A nanobody against an ester cyclase

An arginine stands on a helix of the target, an ester cyclase from Nitrolancea hollandica Lb, offering a positive charge and a long side chain to lean against. The binder is a nanobody. All structures and binding effects here are model predictions, and experiments might show otherwise.

Target sequence: MSVEANMAIIQRRYQDLNRHDLDAAMTLLAPNFVFYAPGATEVTDASGWRRFFTMYYRAFPDLRFIEDQAFASGNNVALRWTAHGTQLNEFLSVPPTGKQITTLGIALFHIEGDKIAAEWLEFDQLGLVQQLGVILVRGRLASS

Starting nanobody: EVQLVESGGGLVQAGGSLRLSCVASGINISSTMLAWYRQPPGNERDWVATIHGDLTAYADSVKGRFTVSRDNAKNTLYLQMNSLEPEDTATYYCWDYDNGIWGQGTLVTVSS

A model of the two together, with the target as the first chain:
């Protein structure tokens, strides 16, 4: 599709997400859709995409995305975004805190026809959890 | 088995107020994460508000005007809607996050 048409698909994607309508957002995914979630060791599909976003909307039911900056070339769109939310439910073993979070992220989309065929999503998950008042300790390689 | 039944919808003039109710059966609302959604005529469904325990969150379009609450003794979820605008016209639904269950909806019409 044209750059304009590809950009419009991504704009529609975030409109659906900001209405919290994952069913509508999933209609934009191609049958062969592949999802590269942050920190994932393997690619997943549309059902994995749904599980990922369901987890976030359950934890942050007011989750809202701002499309900060988009670049398009051919059938690829890159988007820099900001997300805001308030923790109302358990998230990664962190009990509900009522705290507001702001996280910055990047997504890359590959468009085939009028559908999203691939999505690479990255954001600072550790930074998000730290905003909830939790510090994760990593790299303890040798027992003390 | 799990059922959610909304009521309290009707016609109201702009600037008016309504309180919607969602009576639950088969769940205990004191421990259940619940939401209000609305679907304007001919449009897609929008999230309105969520409650879980004592924590609440609201869509920007309703902040300061709508309040979600519950009465645990009546197993009932409420949505107090104040300063209603014509754009608030919709069928309002309650939603159970854990069971994936919708109520049947209650229609609110706000006239200008």
């Amino acid at each position: 599709m044209s750059v304009e048409a590809n950009m419009a698909i991504i704009q529609r994607r975030y409109q659906d997400l900001n209405r919290h309508d994952l069913d509508a957002a999933m209609t934009l995914l191609a049958p062969n859709f592949v999802f590269y979630a942050p920190g994932a060791t393997e690619v997943t599909d549309a059902s994995g995409w749904r599980r990922f976003f369901t987890m976030y909307y359950r934890a942050f039911p007011d989750l809202r995305f701002i499309e900060d900056q988009a670049f398009a070339s051919g059938n690829n769109v890159a988007l820099r975004w900001t997300a805001h939310g308030t923790q109302l439910n358990e998230f990664l073993s962190v009990p509900p805190t009522g705290k507001q979070i702001t996280t910055l992220g990047i997504a890359l989309f590959h468009i085939e026809g009028d559908k999203i065929a691939a999505e690479w999503l990255e954001f600072d998950q550790l930074g998000l959890v730290q905003q909830l008042g939790v510090i994760l300790v990593r790299g303890r390689l040798a027992s003390s | 088995e799990v059922q959610l039944v909304e009521s309290g919808g009707g016609l109201v003039q702009a600037g008016g107020s309504l309180r919607l109710s969602c009576v639950a059966s088969g769940i205990n609302i004191s421990s259940t994460m619940l939401a209000w959604y609305r679907q304007p005529p001919g449009n897609e469904r929008d999230w309105v508000a969520t409650i879980h325990g004592d924590l609440t969150a609201y869509a920007d379009s309703v902040k300061g005007r709508f309040t979600v609450s519950r009465d645990n003794a009546k197993n009932t979820l409420y949505l107090q809607m104040n300063s209603l605008e014509p754009e608030d016209t919709a069928t309002y639904y309650c939603w159970d996050y854990d069971n994936g269950i919708w109520g049947q909806g209650t229609l609110v019409t706000v006239s200008s």

Numbering runs sequentially along each chain, not by an antibody scheme. The arginine is target R58, and the site continues over loops bearing H20, P61, D62, L88 and N89. The binder's CDR3 meets R58, its CDR1 reaches R58, P61 and N89, and its CDR2 lies over L88. Binder framework residues, including Y37, R45 and W47, engage target R19 through D21. Each step adds binder mutations to the running best, initially the starting nanobody.

Is N28T/M33L/H52A predicted to raise affinity, lower it or leave it unchanged? It lowers it sharply. In the starting binder, M33 rests against target R58, P61 and N89, H52 hydrogen-bonds to the backbone of target L88, and N28 has no lasting contact. The variant cannot be placed reliably on the target, and the loss cannot be assigned to one mutation.

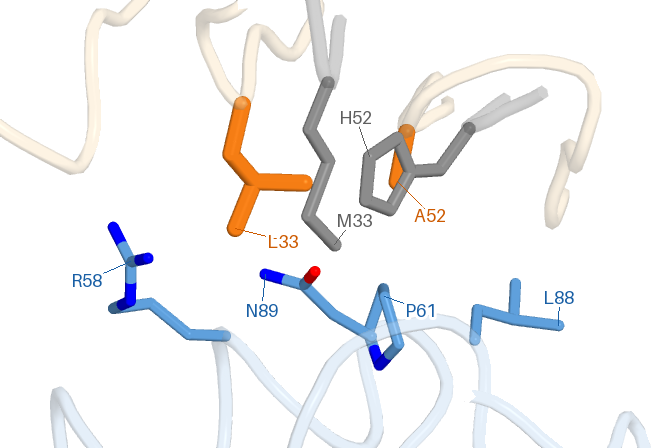
M33L and H52A near target R58, P61, L88 and N89, with old side chains gray, new ones orange and target residues blue. In every panel, a dashed line is a polar contact in that particular model; the description keeps to bonds found in a majority of the models.

Would H52A/L55R be preferred over the running best for engaging the target? Yes, it is predicted to bind better, and both mutations carry forward. In CDR2, A52 gives up the histidine's hydrogen bond and simply touches target L88. R55 now bonds to that backbone while lying against target L88 and P96, as the leucine did. Arginine plausibly suits this loop by combining a greasy stem with a hydrogen-bonding tip. Elsewhere, binder Y37 gains a bond to the backbone of target H20, while binder D60 loses its salt bridge to target R64.

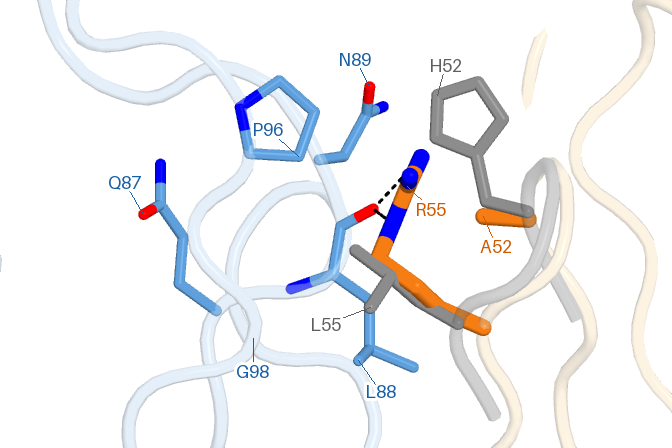
L55R and H52A beside target L88, N89, P96 and G98.

Relative to the running best, is Y97F a tighter or a looser binder? Much looser, by prediction. Either ring at this CDR3 position leans on target R58. Only a hydroxyl is removed, and the contacts do not explain why that costs so much.

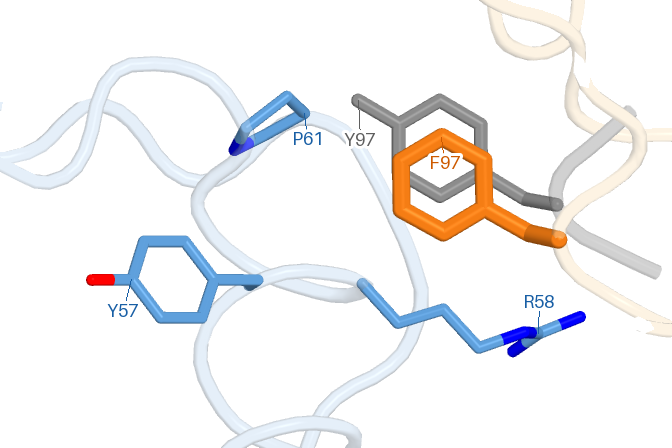
Y97F beside target Y57, R58 and P61.

How does T56A/Y97G/D98T fare against the target? It is predicted to fare far worse, with no dependable placement. Binder T56 only grazes target L88, but Y97 and D98 give target R58 a ring to rest on and a salt bridge. Removing both is a likely cause, though the mutations are not separated.

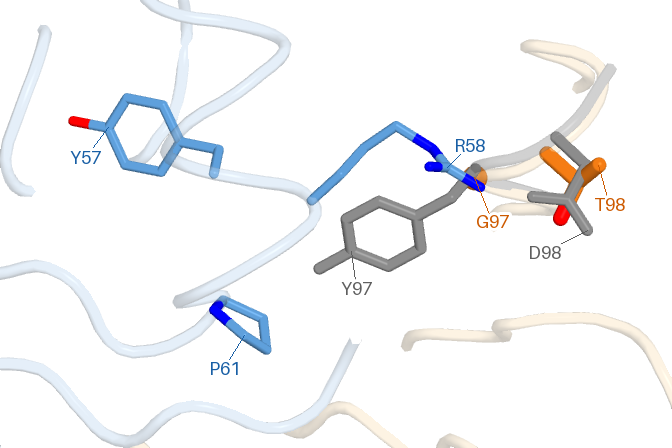
Y97G and D98T, laid onto the earlier design's pose, near target Y57, R58 and P61.

Does T50I/T56W give the target a stronger partner? No, a much weaker one is predicted, and its position is uncertain. In the running best, binder T50 touches target P61 and T56 sits at the fringe of target L88. Both replacements are larger and more hydrophobic, so either might crowd or reshape CDR2.

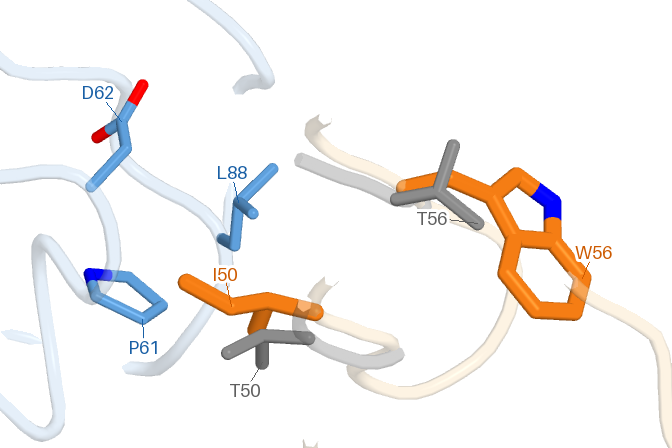
T50I and T56W near target P61, D62 and L88.

Is R55N expected to enhance affinity, reduce it or be neutral? It reduces it greatly. Asparagine still touches target L88 but loses the arginine's backbone hydrogen bond and its contact with target P96. Being polar is apparently not enough here, and the shorter side chain probably lacks the reach.

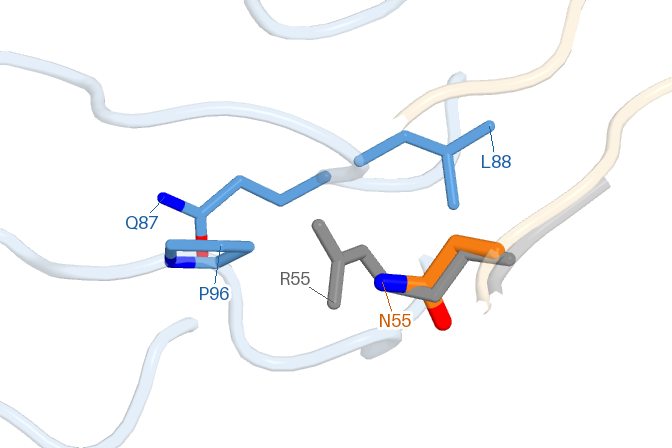
R55N beside target Q87, L88 and P96.

Would R55I/Y97W be chosen over the running best? No, the running best is predicted to bind far better, and the variant finds no convincing pose. Isoleucine cannot make the arginine's hydrogen bond to target L88, and tryptophan changes the size and shape of the ring facing target R58. Either could be responsible.

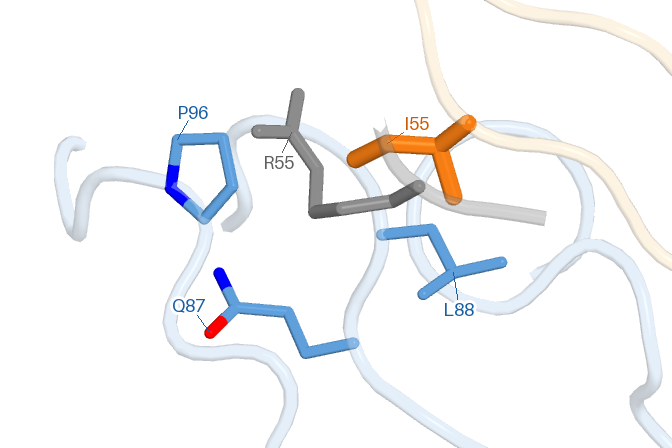
R55I near target Q87, L88 and P96.

Does A52P tighten or loosen predicted binding? It loosens it greatly, leaving no trustworthy model of the complex. Binder A52 makes a small contact with target L88. Proline restricts the backbone and removes its amide hydrogen, which may distort the CDR2 loop that presents R55.

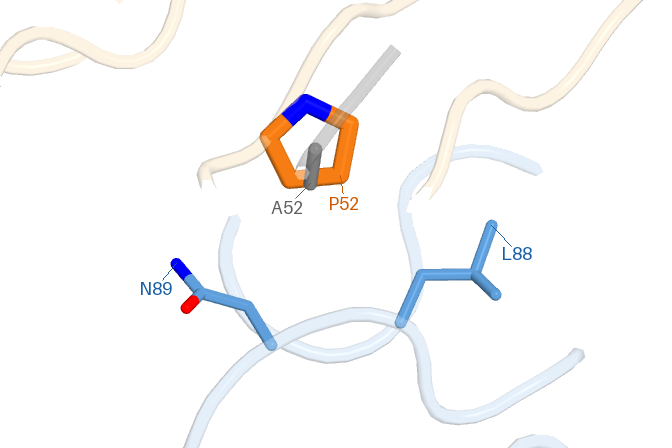
A52P near target L88 and N89.

How does D98Y compare with the running best? Far worse, in the prediction. The tyrosine lies against target R58 and hydrogen-bonds to target N89, and binder Y97 gains a backbone bond to R58. However, the aspartate's salt bridge to R58 is gone. The result suggests that these neutral contacts cannot replace a complementary charge.

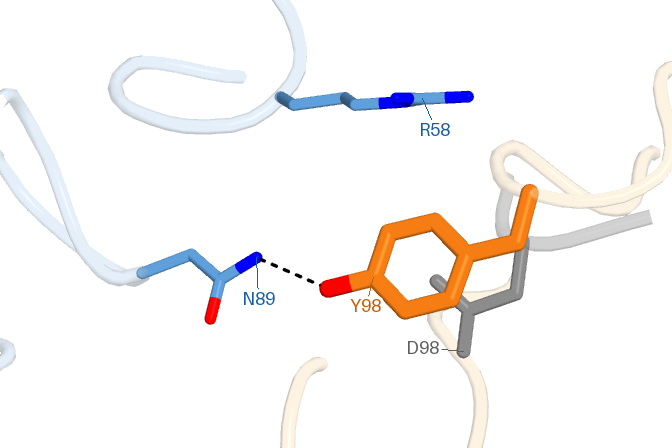
D98Y beside target R58 and N89.

Would the target find a stronger partner in A57S/Y97L? No, the predicted partner is much weaker and has no settled position. Binder A57 in CDR2 touches target D62, and serine makes that spot more polar, while leucine takes away the aromatic ring beside target R58. The earlier sensitivity of Y97 makes Y97L a suspect, but neither mutation is tested alone.

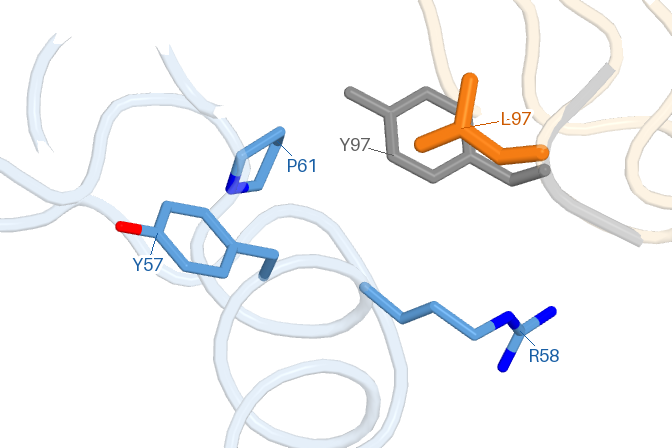
Y97L, laid onto the earlier design's pose, near target Y57, R58 and P61.

What does S31T/M33Q/G100E do to predicted affinity? It enhances it, and all three mutations join the running best. In CDR1, methionine only rested against target R58, P61 and N89. Glutamine gives up P61 but adds hydrogen bonds to the R58 backbone and to N89, so its amide seems well matched to these polar groups. Binder position 31 has no lasting contact before or after, and the new E100 in CDR3 just brushes target R50 and T54. Binder E44 also loses both an unfavorable approach to target D16 and a salt bridge to target R19. Q33 is the most visible change, but its share of the gain is unknown.

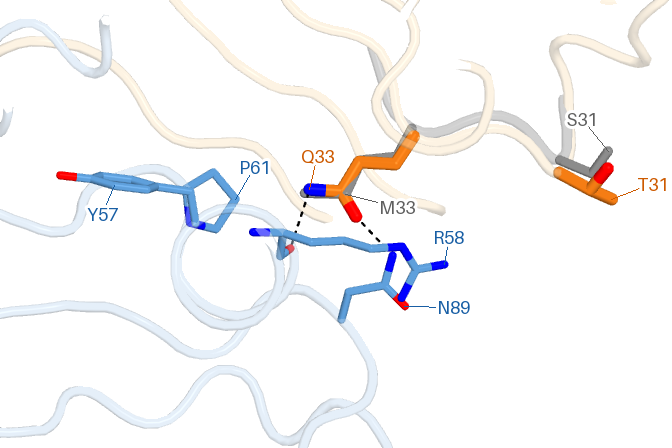
M33Q and S31T with target Y57, R58, P61 and N89.

Is A57V preferable to the running best? Yes, it is predicted to bind better and is kept. Alanine reaches only target D62, whereas valine also meets P61, T86 and L88. Its compact, branched hydrocarbon appears to fill space that alanine leaves empty. Nearby, binder R55 shifts away from target P96, touching target G98 and hydrogen-bonding to the backbone of target T97.

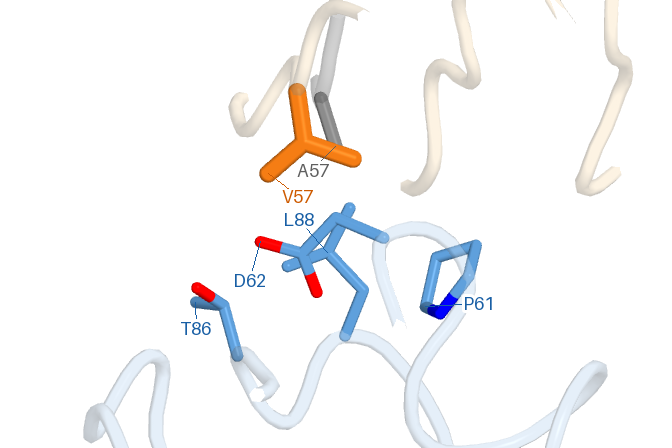
A57V among target P61, D62, T86 and L88.

Is T32Y/V57A a tighter or a looser binder than the running best? The prediction is much looser. Binder residue 32 makes no sustained contact in either form. Alanine at 57 again touches only target D62, and binder R55 slips back to target P96, losing its bond to T97. A new salt bridge from binder E100 to target R50 does not make up the difference. This agrees with the value of valine, although T32Y may contribute.

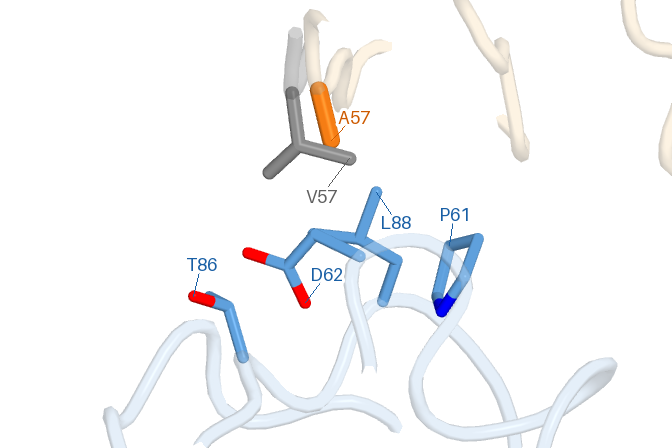
V57A among target P61, D62, T86 and L88.

How does V57N/Y97H fare? It is predicted to do far worse, and its placement is unreliable. Asparagine brings a polar amide to where valine nestles between target P61 and L88, and histidine offers target R58 a smaller ring. Both changes could hurt, and their effects cannot be told apart.

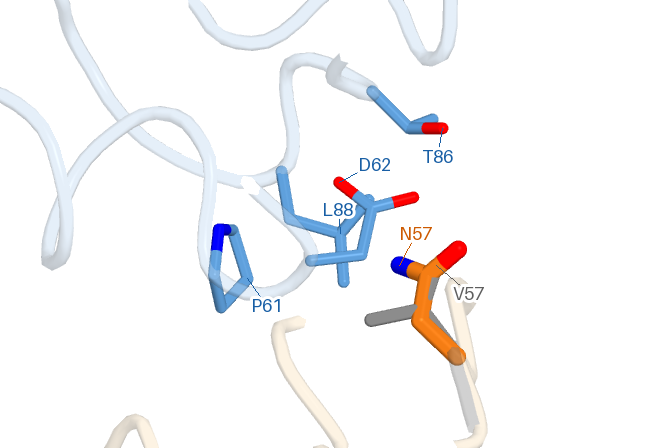
V57N, laid onto the earlier design's pose, near target P61, D62, T86 and L88.

Does V57Q/Y97R make a stronger partner for the target? No, a far weaker one by prediction, again without a credible pose. Glutamine is longer and more polar than the valine it replaces beside target P61 and L88. Arginine at binder position 97 would bring a positive charge up to target R58, so repulsion may play a part.

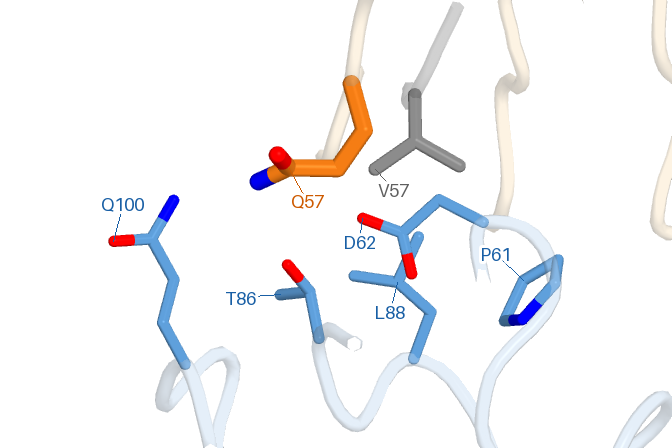
V57Q near target P61, D62, T86, L88 and Q100.

Does D98E raise, lower or preserve predicted affinity? It roughly preserves it, so the running best retains D98. Glutamate forms the same salt bridge with target R58. Taken with D98Y, this suggests that the negative charge matters more than the exact length of the side chain.

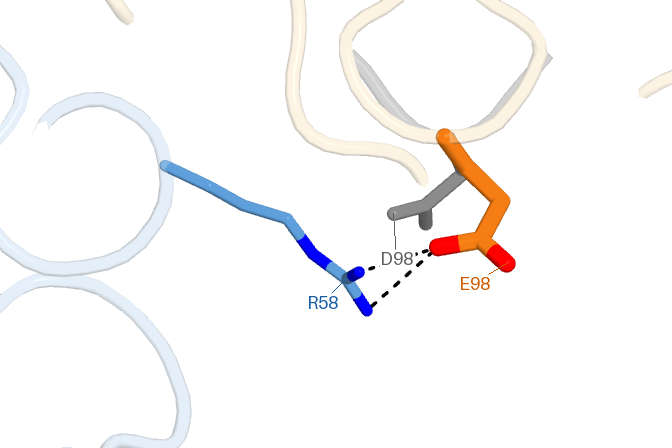
D98E beside target R58.

Would Q33I/R55Y/Y97I be favored over the running best? No, the running best is expected to bind far better. The new side chains all touch the target: I33 meets R58 and N89, Y55 meets L88 and G98, and I97 meets T54, Y57 and R58. Binder E100 also pairs with target R50. But the hydrogen bonds from binder positions 33 and 55 disappear, and binder V57 loses touch with target T86. Nonpolar contact seems a poor exchange for those bonds, though the loss of Y97 may matter too.

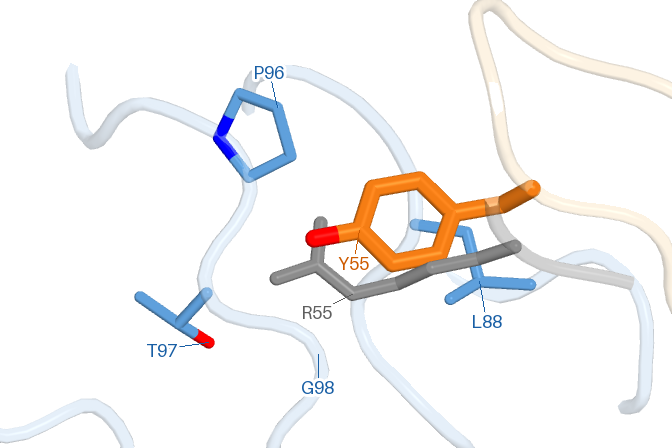
R55Y beside target L88, P96, T97 and G98.

The best design overall is the one reached with A57V, carrying S31T/M33Q/H52A/L55R/A57V/G100E. It is predicted to bind far better than the starting nanobody, and its interface is modelled with confidence.

Final nanobody: EVQLVESGGGLVQAGGSLRLSCVASGINISTTQLAWYRQPPGNERDWVATIAGDRTVYADSVKGRFTVSRDNAKNTLYLQMNSLEPEDTATYYCWDYDNEIWGQGTLVTVSS

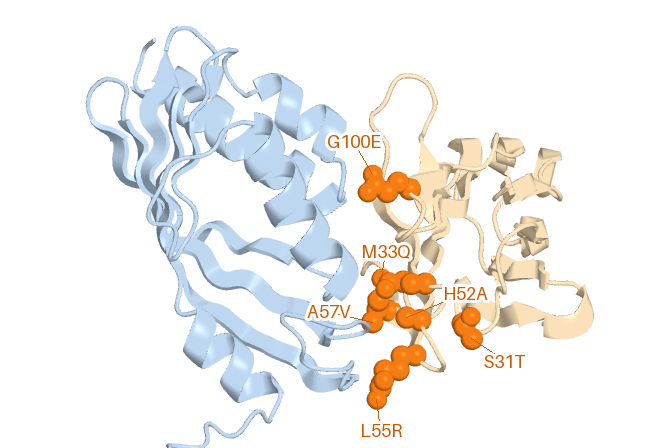
The whole final complex, with the target pale blue, the binder pale orange and side chains that differ from the start as orange spheres.

Around target R58, the predictions favor an acid at binder position 98, either aspartate or glutamate, and tyrosine at 97, where even phenylalanine falls well short. Glutamine at 33 bonds to the R58 backbone and to target N89, though it arrives with other mutations. Around target L88, they favor a long hydrogen-bond donor, arginine, at binder position 55 and a compact hydrophobic valine at 57, with A52 and T50 alongside. The framework, never mutated here, carries the rest: binder Y37 and W47 hold target R19 and H20, R45 pairs with target D21 and D23, and E44 with target R12.

The predictions argue against removing the charge at binder position 98, replacing Y97, shortening R55 to asparagine or putting proline at 52. With less certainty, since the mutations come in combination, they also disfavor extra bulk at 50 and 56, polar side chains at 57, and trading the hydrogen bonds at 33 and 55 for nonpolar contact alone.